Biochemist: The target is a DUF4864 domain-containing protein from Granulosicoccus antarcticus, and the binder is a 70-residue minibinder.

Target sequence: MANSTQLWLAIPTITGLARFLLKTATGNTLALLIVLASTMAYSQTSLASSRIIEPNENFTPQQVVQIVVDSLKHNDADNDAGIATVFRFASPANKISTGPLNRFRAMIKKGFPDMLNHSNARYEAMKVSGNTAIQAVWLMTHSGKEIGYAFQLSKQSGGQNANMWLTDRVIPLGIGKESGLRI

Starting design: MKKEFLKSFEKLIKKFEKKGVSKSLIKRIEKFGLNMVENLEGLEDDPEALQFLYNDAMDFARDLLIAEAA

Predicted starting complex, target first:
Amino acid sequence: MANSTQLWLAIPTITGLARFLLKTATGNTLALLIVLASTMAYSQTSLASSRIIEPNENFTPQQVVQIVVDSLKHNDADNDAGIATVFRFASPANKISTGPLNRFRAMIKKGFPDMLNHSNARYEAMKVSGNTAIQAVWLMTHSGKEIGYAFQLSKQSGGQNANMWLTDRVIPLGIGKESGLRI
Amino acid sequence: MKKEFLKSFEKLIKKFEKKGVSKSLIKRIEKFGLNMVENLEGLEDDPEALQFLYNDAMDFARDLLIAEAA
């Protein structure tokens, strides 16, 4: 009777896709399933890779500041993955004073809250002197204020971080260019 | 810790005032010091971090004053 056709149509999700593949061809069906599995694996791998940015010697000091500022801008307060990225780019000397990560998270939220989820960033020219660098970045806050921060970096001389640019200090410069400190 | 920072910071400012650093920079450095105290008030329960950040602020202000005096 008509019941077998209705059952086929009445189970449309995974079963419907499986029946469609069986109708097309045996050889083509296997190739199609392999392609679908490959795309799902690539998508998961890409998502995992995009969440973790590690310091390395190929980043310029300008790129390090951009990574840190972007990580603070896009920080999700539920997991603080942005703050965790900032901490990974902190120098060993900085980490000794501000770590471990949970203590660093509290320090950022209590002492530097206006850096989190800022709406825009304006970068001044970086000054590089040998193995040190400094850059002022002006962040637009949620309240519409522009607050300056000086990012001080050094190129590491040895250890596991040799030749990497890392953040030594972040100094609040104050509100607006006219009332804040200039560097 | 706040009291000691402000005292040391004031001494730093007076030293460079005597050296003839511009009044504009002196006013900005004074405001920077007060703003630092305000920003770090939430860190009173972490005196090691607080002292580290106060030392950073002191060193930064000193470097700017030295550069201006040169």

How does the binder sit?

Structural biologist: All structures and binding outcomes here are computed, and none has been measured. Residues numbered up to 70 are the binder's, and higher ones are the target's. The binder uses its second and third helices and the loop between them. F32, M36 and F60 cover a hydrophobic strand around the target's I171 and P172, while L43 and L53 rest against M107 on a target helix. Acidic binder residues pair with R103, K110 and R169.

Biochemist: Does N to T at position 35 compromise predicted binding relative to the start?

Structural biologist: Yes, it compromises it, so the start remains the running best. Either side chain only grazes the target's G174 from the second helix. Elsewhere, L64 loses contact with I183. Threonine's branching suits helices poorly, but the contacts explain little.

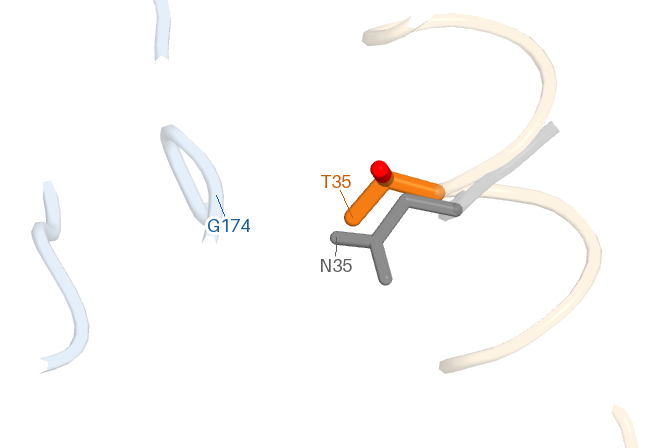
N to T at position 35 near the target's G174, with the old side chain gray, the new one orange and target residues blue. Here and below, any dashes link polar atoms that lie close in one sampled model; the text counts only contacts that most of the models share.

Biochemist: After R to N at position 28 and M to V at position 36, is the binder predicted to attach better?

Structural biologist: Yes, it attaches better, and this design becomes the running best. In the second helix, R28 hydrogen bonds to the target backbone at K177, E178 and G180, but lies near the like-charged R182. N28 keeps the G180 bond without that charge. V36 only brushes P172, where methionine packed, and N39 now rests there. Relieved repulsion may help, though neither substitution is tried alone.

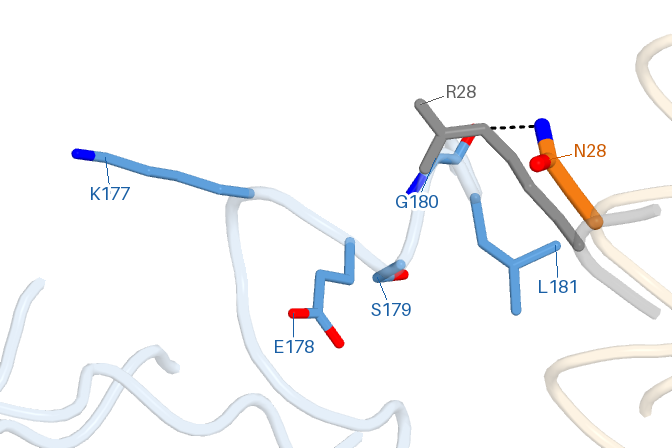
R to N at position 28, beside the target's K177 through L181.

Biochemist: If we swap in N to Q at position 35 and F to R at position 52, does the modelled hold change?

Structural biologist: Yes, it loses much of its hold, and both are dropped. In the running best, N35 skims P172 through G174, and F52, in the third helix, lies against N94, S97 and T98. The variant has no reliable placement, so its contacts can't show which substitution is responsible.

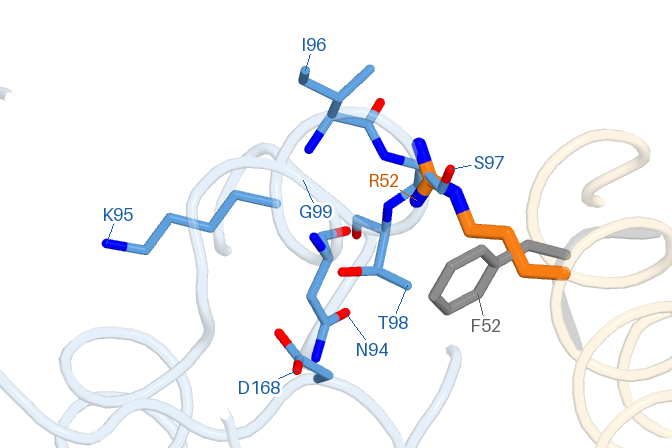
F to R at position 52, overlaid on the earlier pose, near the target's N94, S97, T98 and D168.

Biochemist: Is F to R at position 52 alone bad news for predicted binding?

Structural biologist: Yes, binding suffers, though less than with the pair, and F52 stays. Arginine hydrogen bonds to S97 and the D168 backbone, but gives up packing on N94 and T98 and brings positive charge close to R169. This patch seems to prefer an uncharged ring.

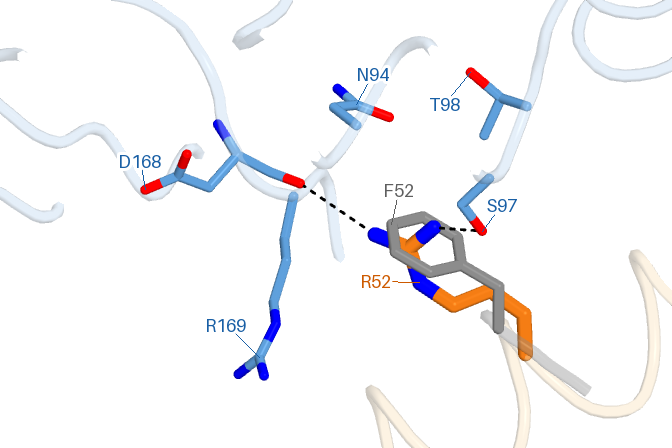
F to R at position 52, among the target's N94, S97, T98, D168 and R169.

Biochemist: Say we engineer in D to G at position 45 and A to G at position 49. Predicted gain, loss or no real change?

Structural biologist: A large loss, so neither is kept. Loop residue 45 forfeits its salt bridge with K110, while position 49, in the third helix, makes only glancing contact either way. L53 shifts from M107 and F112 to P172. The glycines may also loosen the loop and the start of that helix.

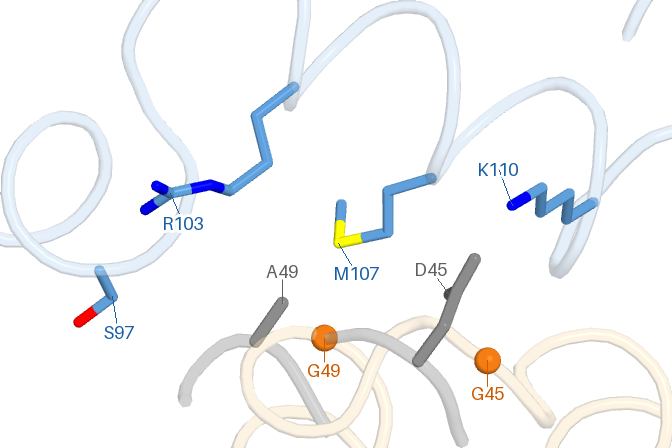
D to G at position 45 and A to G at position 49, with the target's S97, R103, M107 and K110.

Biochemist: Does F to M at position 32 compromise predicted binding?

Structural biologist: No, it's an improvement, and it joins the running best. Phenylalanine packs from the second helix onto I171 and L181, whereas methionine covers I171 and L173. L25 takes over L181, N35 replaces F60 against L173, and K31 gains a hydrogen bond to the I175 backbone. A slimmer, flexible hydrophobic side chain probably lets the helix settle along this strand.

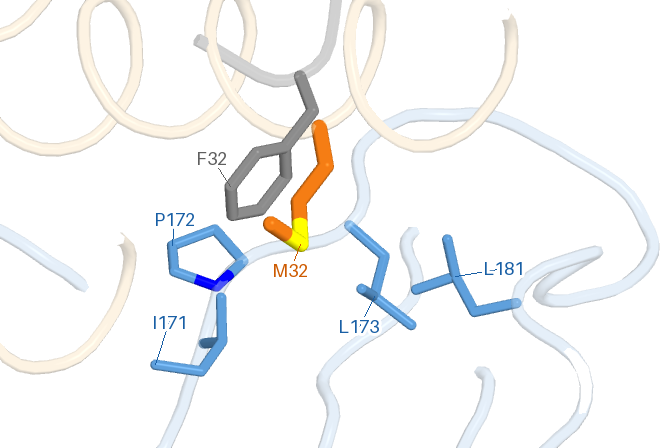
F to M at position 32, against the target's I171, P172, L173 and L181.

Biochemist: After M to W at position 32, is the binder expected to attach better?

Structural biologist: No, it attaches far less well, so M32 stays. Tryptophan keeps I171 and L173, adds L181 and hydrogen bonds to the P172 backbone. However, L25 leaves L181 and N28 leaves G180. The bulky ring may displace its neighbors, which fits methionine also outperforming phenylalanine.

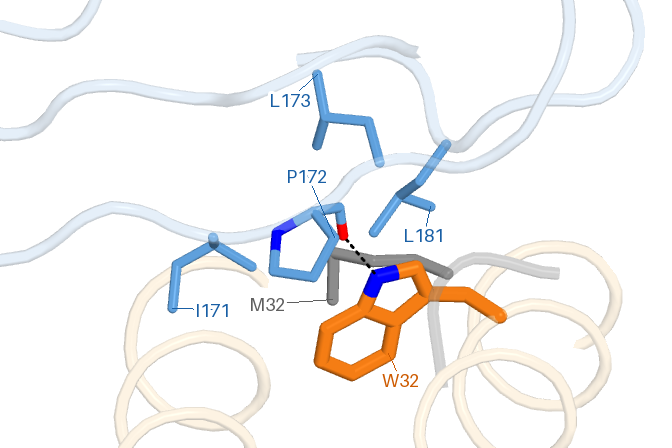
M to W at position 32, with the target's I171, P172, L173 and L181.

Biochemist: If we swap in N to V at position 39, is the predicted hold any different?

Structural biologist: Yes, it loses hold, and N39 stays. Both side chains rest on P172 from the second helix. Valine also reaches G111, and V36 gains packing on P172, so lost contacts don't explain it. A polar amide may be better suited beside the target's backbone.

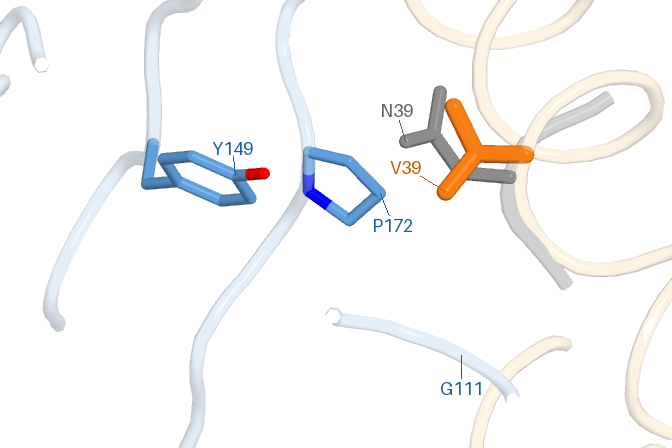
N to V at position 39, near the target's G111, Y149 and P172.

Biochemist: Are K to A at position 31 and E to R at position 48 bad news for predicted binding?

Structural biologist: Yes, binding suffers badly, and both are discarded. No dependable pose emerges. In the running best, K31 bonds to the I175 backbone and E48, in the third helix, lies at the fringe of R103. Shortening the lysine or setting arginine near arginine could each be costly.

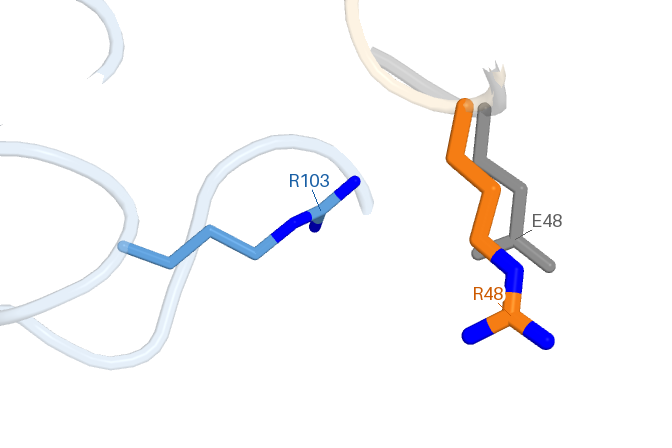
E to R at position 48, overlaid on the earlier pose, beside the target's R103.

Biochemist: Say we make N to Q at position 35 and A to Q at position 49. Gain, loss or no real change in computed binding?

Structural biologist: A gain, and both enter the running best. Q35 gives up asparagine's hydrogen bond to the L173 backbone but stretches across P172, L173 and G174. Where alanine hardly reaches R103, Q49 packs against R103 and M107 and bonds to the T98 backbone. N39 gains a bond to the G111 backbone, while L25 and N28 let go of the target. Longer reach plausibly helps, but the credit can't be divided, and Q35 also appears in the weaker design with R52.

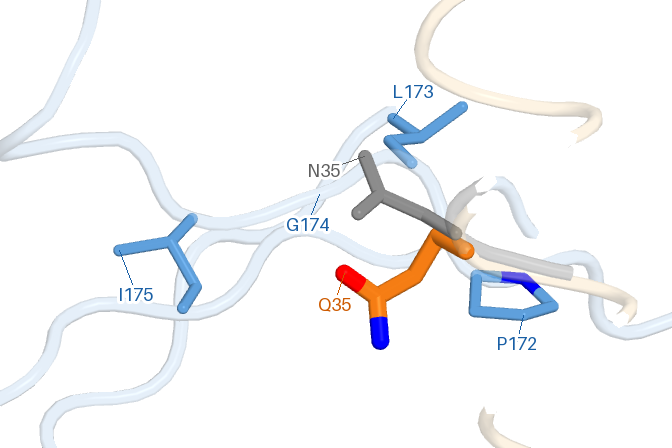
N to Q at position 35, along the target's P172, L173, G174 and I175.

Biochemist: Do N to R at position 28 and N to E at position 39 compromise predicted binding?

Structural biologist: Yes, severely, so the running best stands. The model can't place this variant with confidence. N28 has no stable target contact to lose, though arginine may restore the repulsion with R182. Glutamate can't donate the side-chain hydrogen bond that N39 probably gives the G111 backbone.

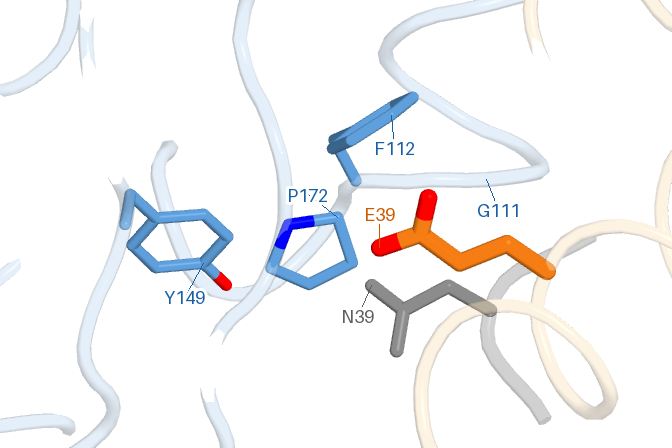
N to E at position 39, overlaid on the earlier pose, near the target's G111, F112, Y149 and P172.

Biochemist: After N to L at position 39 and D to Q at position 46, is the binder predicted to attach better?

Structural biologist: No, it attaches far less well, with no trustworthy pose, and neither is kept. Leucine, like valine and glutamate, lacks the amide N39 offers G111. Glutamine removes the loop charge that pairs D46 with R103. Either could matter.

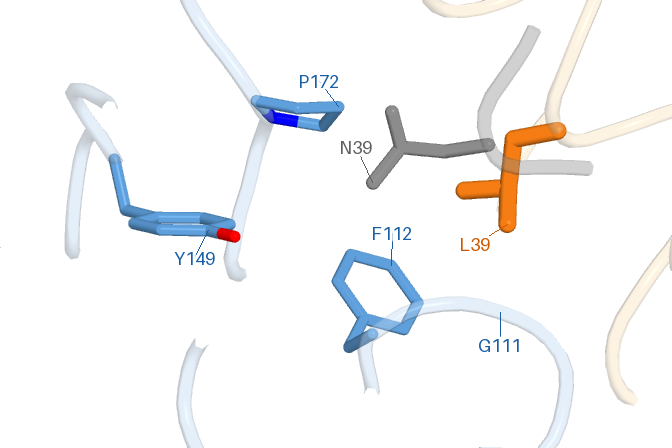
N to L at position 39, overlaid on the earlier pose, with the target's G111, F112, Y149 and P172.

Biochemist: If we swap in L to A at position 43 and L to I at position 53, does the modelled hold change?

Structural biologist: Yes, it loses hold sharply, so both leucines stay. Loop residue L43 normally covers M107, K110 and G111, and L53 meets M107 from the third helix. Alanine may leave a gap and isoleucine may fit poorly, but the variant's position is too uncertain to tell.

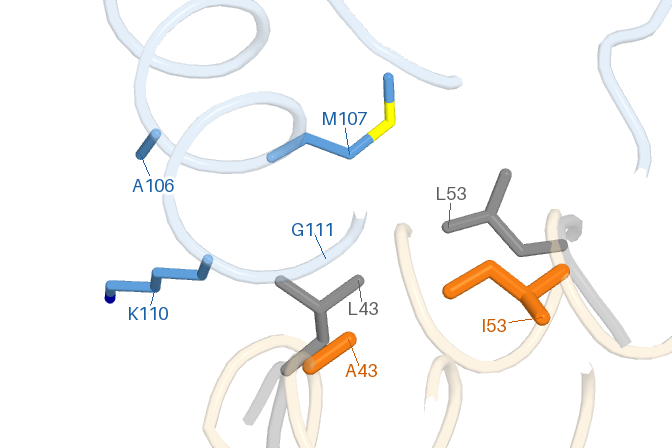
L to A at position 43 and L to I at position 53, overlaid on the earlier pose, by the target's A106, M107, K110 and G111.

Biochemist: Are D to L at position 45 and L to V at position 53 bad news for predicted binding?

Structural biologist: Yes, binding suffers greatly, and the running best is unchanged. There is no credible pose. D45 only skims K110 by now, though leucine removes its complementary charge. Valine, like isoleucine, branches next to the backbone and may meet M107 less well than L53 does. Neither effect is isolated.

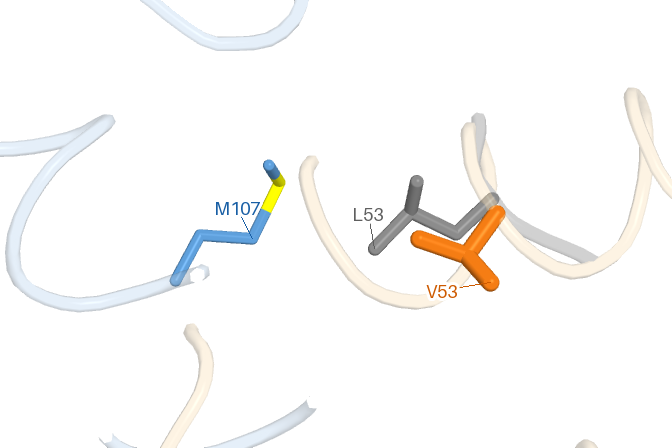
L to V at position 53, overlaid on the earlier pose, beside the target's M107.

Biochemist: Say we engineer in L to M at position 43 and E to A at position 48. Predicted gain, loss or no real change?

Structural biologist: A large loss, with no convincing placement, so neither carries forward. Methionine may not reproduce leucine's fit against M107, K110 and G111. E48 has little direct contact with R103, but its charge could still help, since both designs that remove it fare badly.

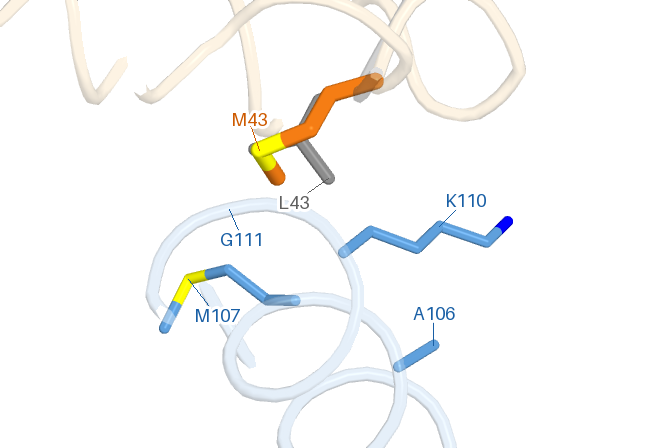
L to M at position 43, overlaid on the earlier pose, near the target's A106, M107, K110 and G111.

Biochemist: Which design is best overall?

Structural biologist: The one combining N28, M32, Q35, V36 and Q49. It is predicted to bind far better than the start, with a confidently modelled interface.

Final design: MKKEFLKSFEKLIKKFEKKGVSKSLIKNIEKMGLQVVENLEGLEDDPEQLQFLYNDAMDFARDLLIAEAA

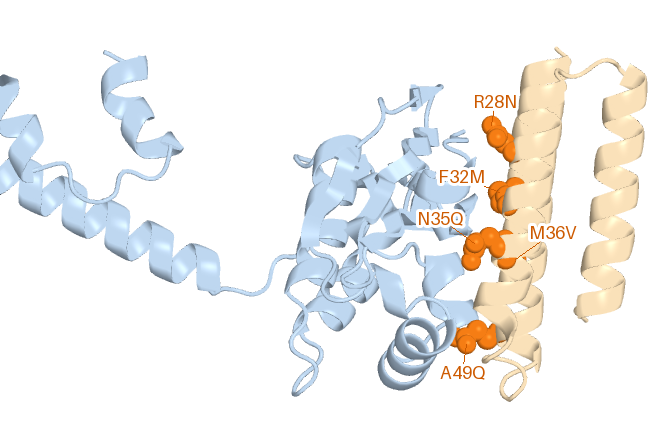
The whole final complex, with the target pale blue, the binder pale orange and side chains that differ from the start as orange spheres.

Biochemist: So what does this target want from a binder?

Structural biologist: The predictions favor hydrophobic cover for the target's I171 through L173, from a flexible M32 supported by V36, A57 and F60. They favor leucines at positions 43 and 53 against M107, and the F52 ring on S97 and T98. Polar side chains meet the target backbone, with K31 at I175, N39 at G111 and Q49 at T98, while Q35 lies along the strand. Acids answer the arginines, with D46 at R103 and D56, D59 and D63 around R169.

Single substitutions argue against tryptophan at position 32, threonine at 35, valine at 39 and arginine at 52. Less certainly, because the evidence comes from pairs, the predictions discourage arginine at 28 or 48, glycines at 45 and 49, removing the acids at 45, 46 and 48, and replacing the leucines at 43 and 53.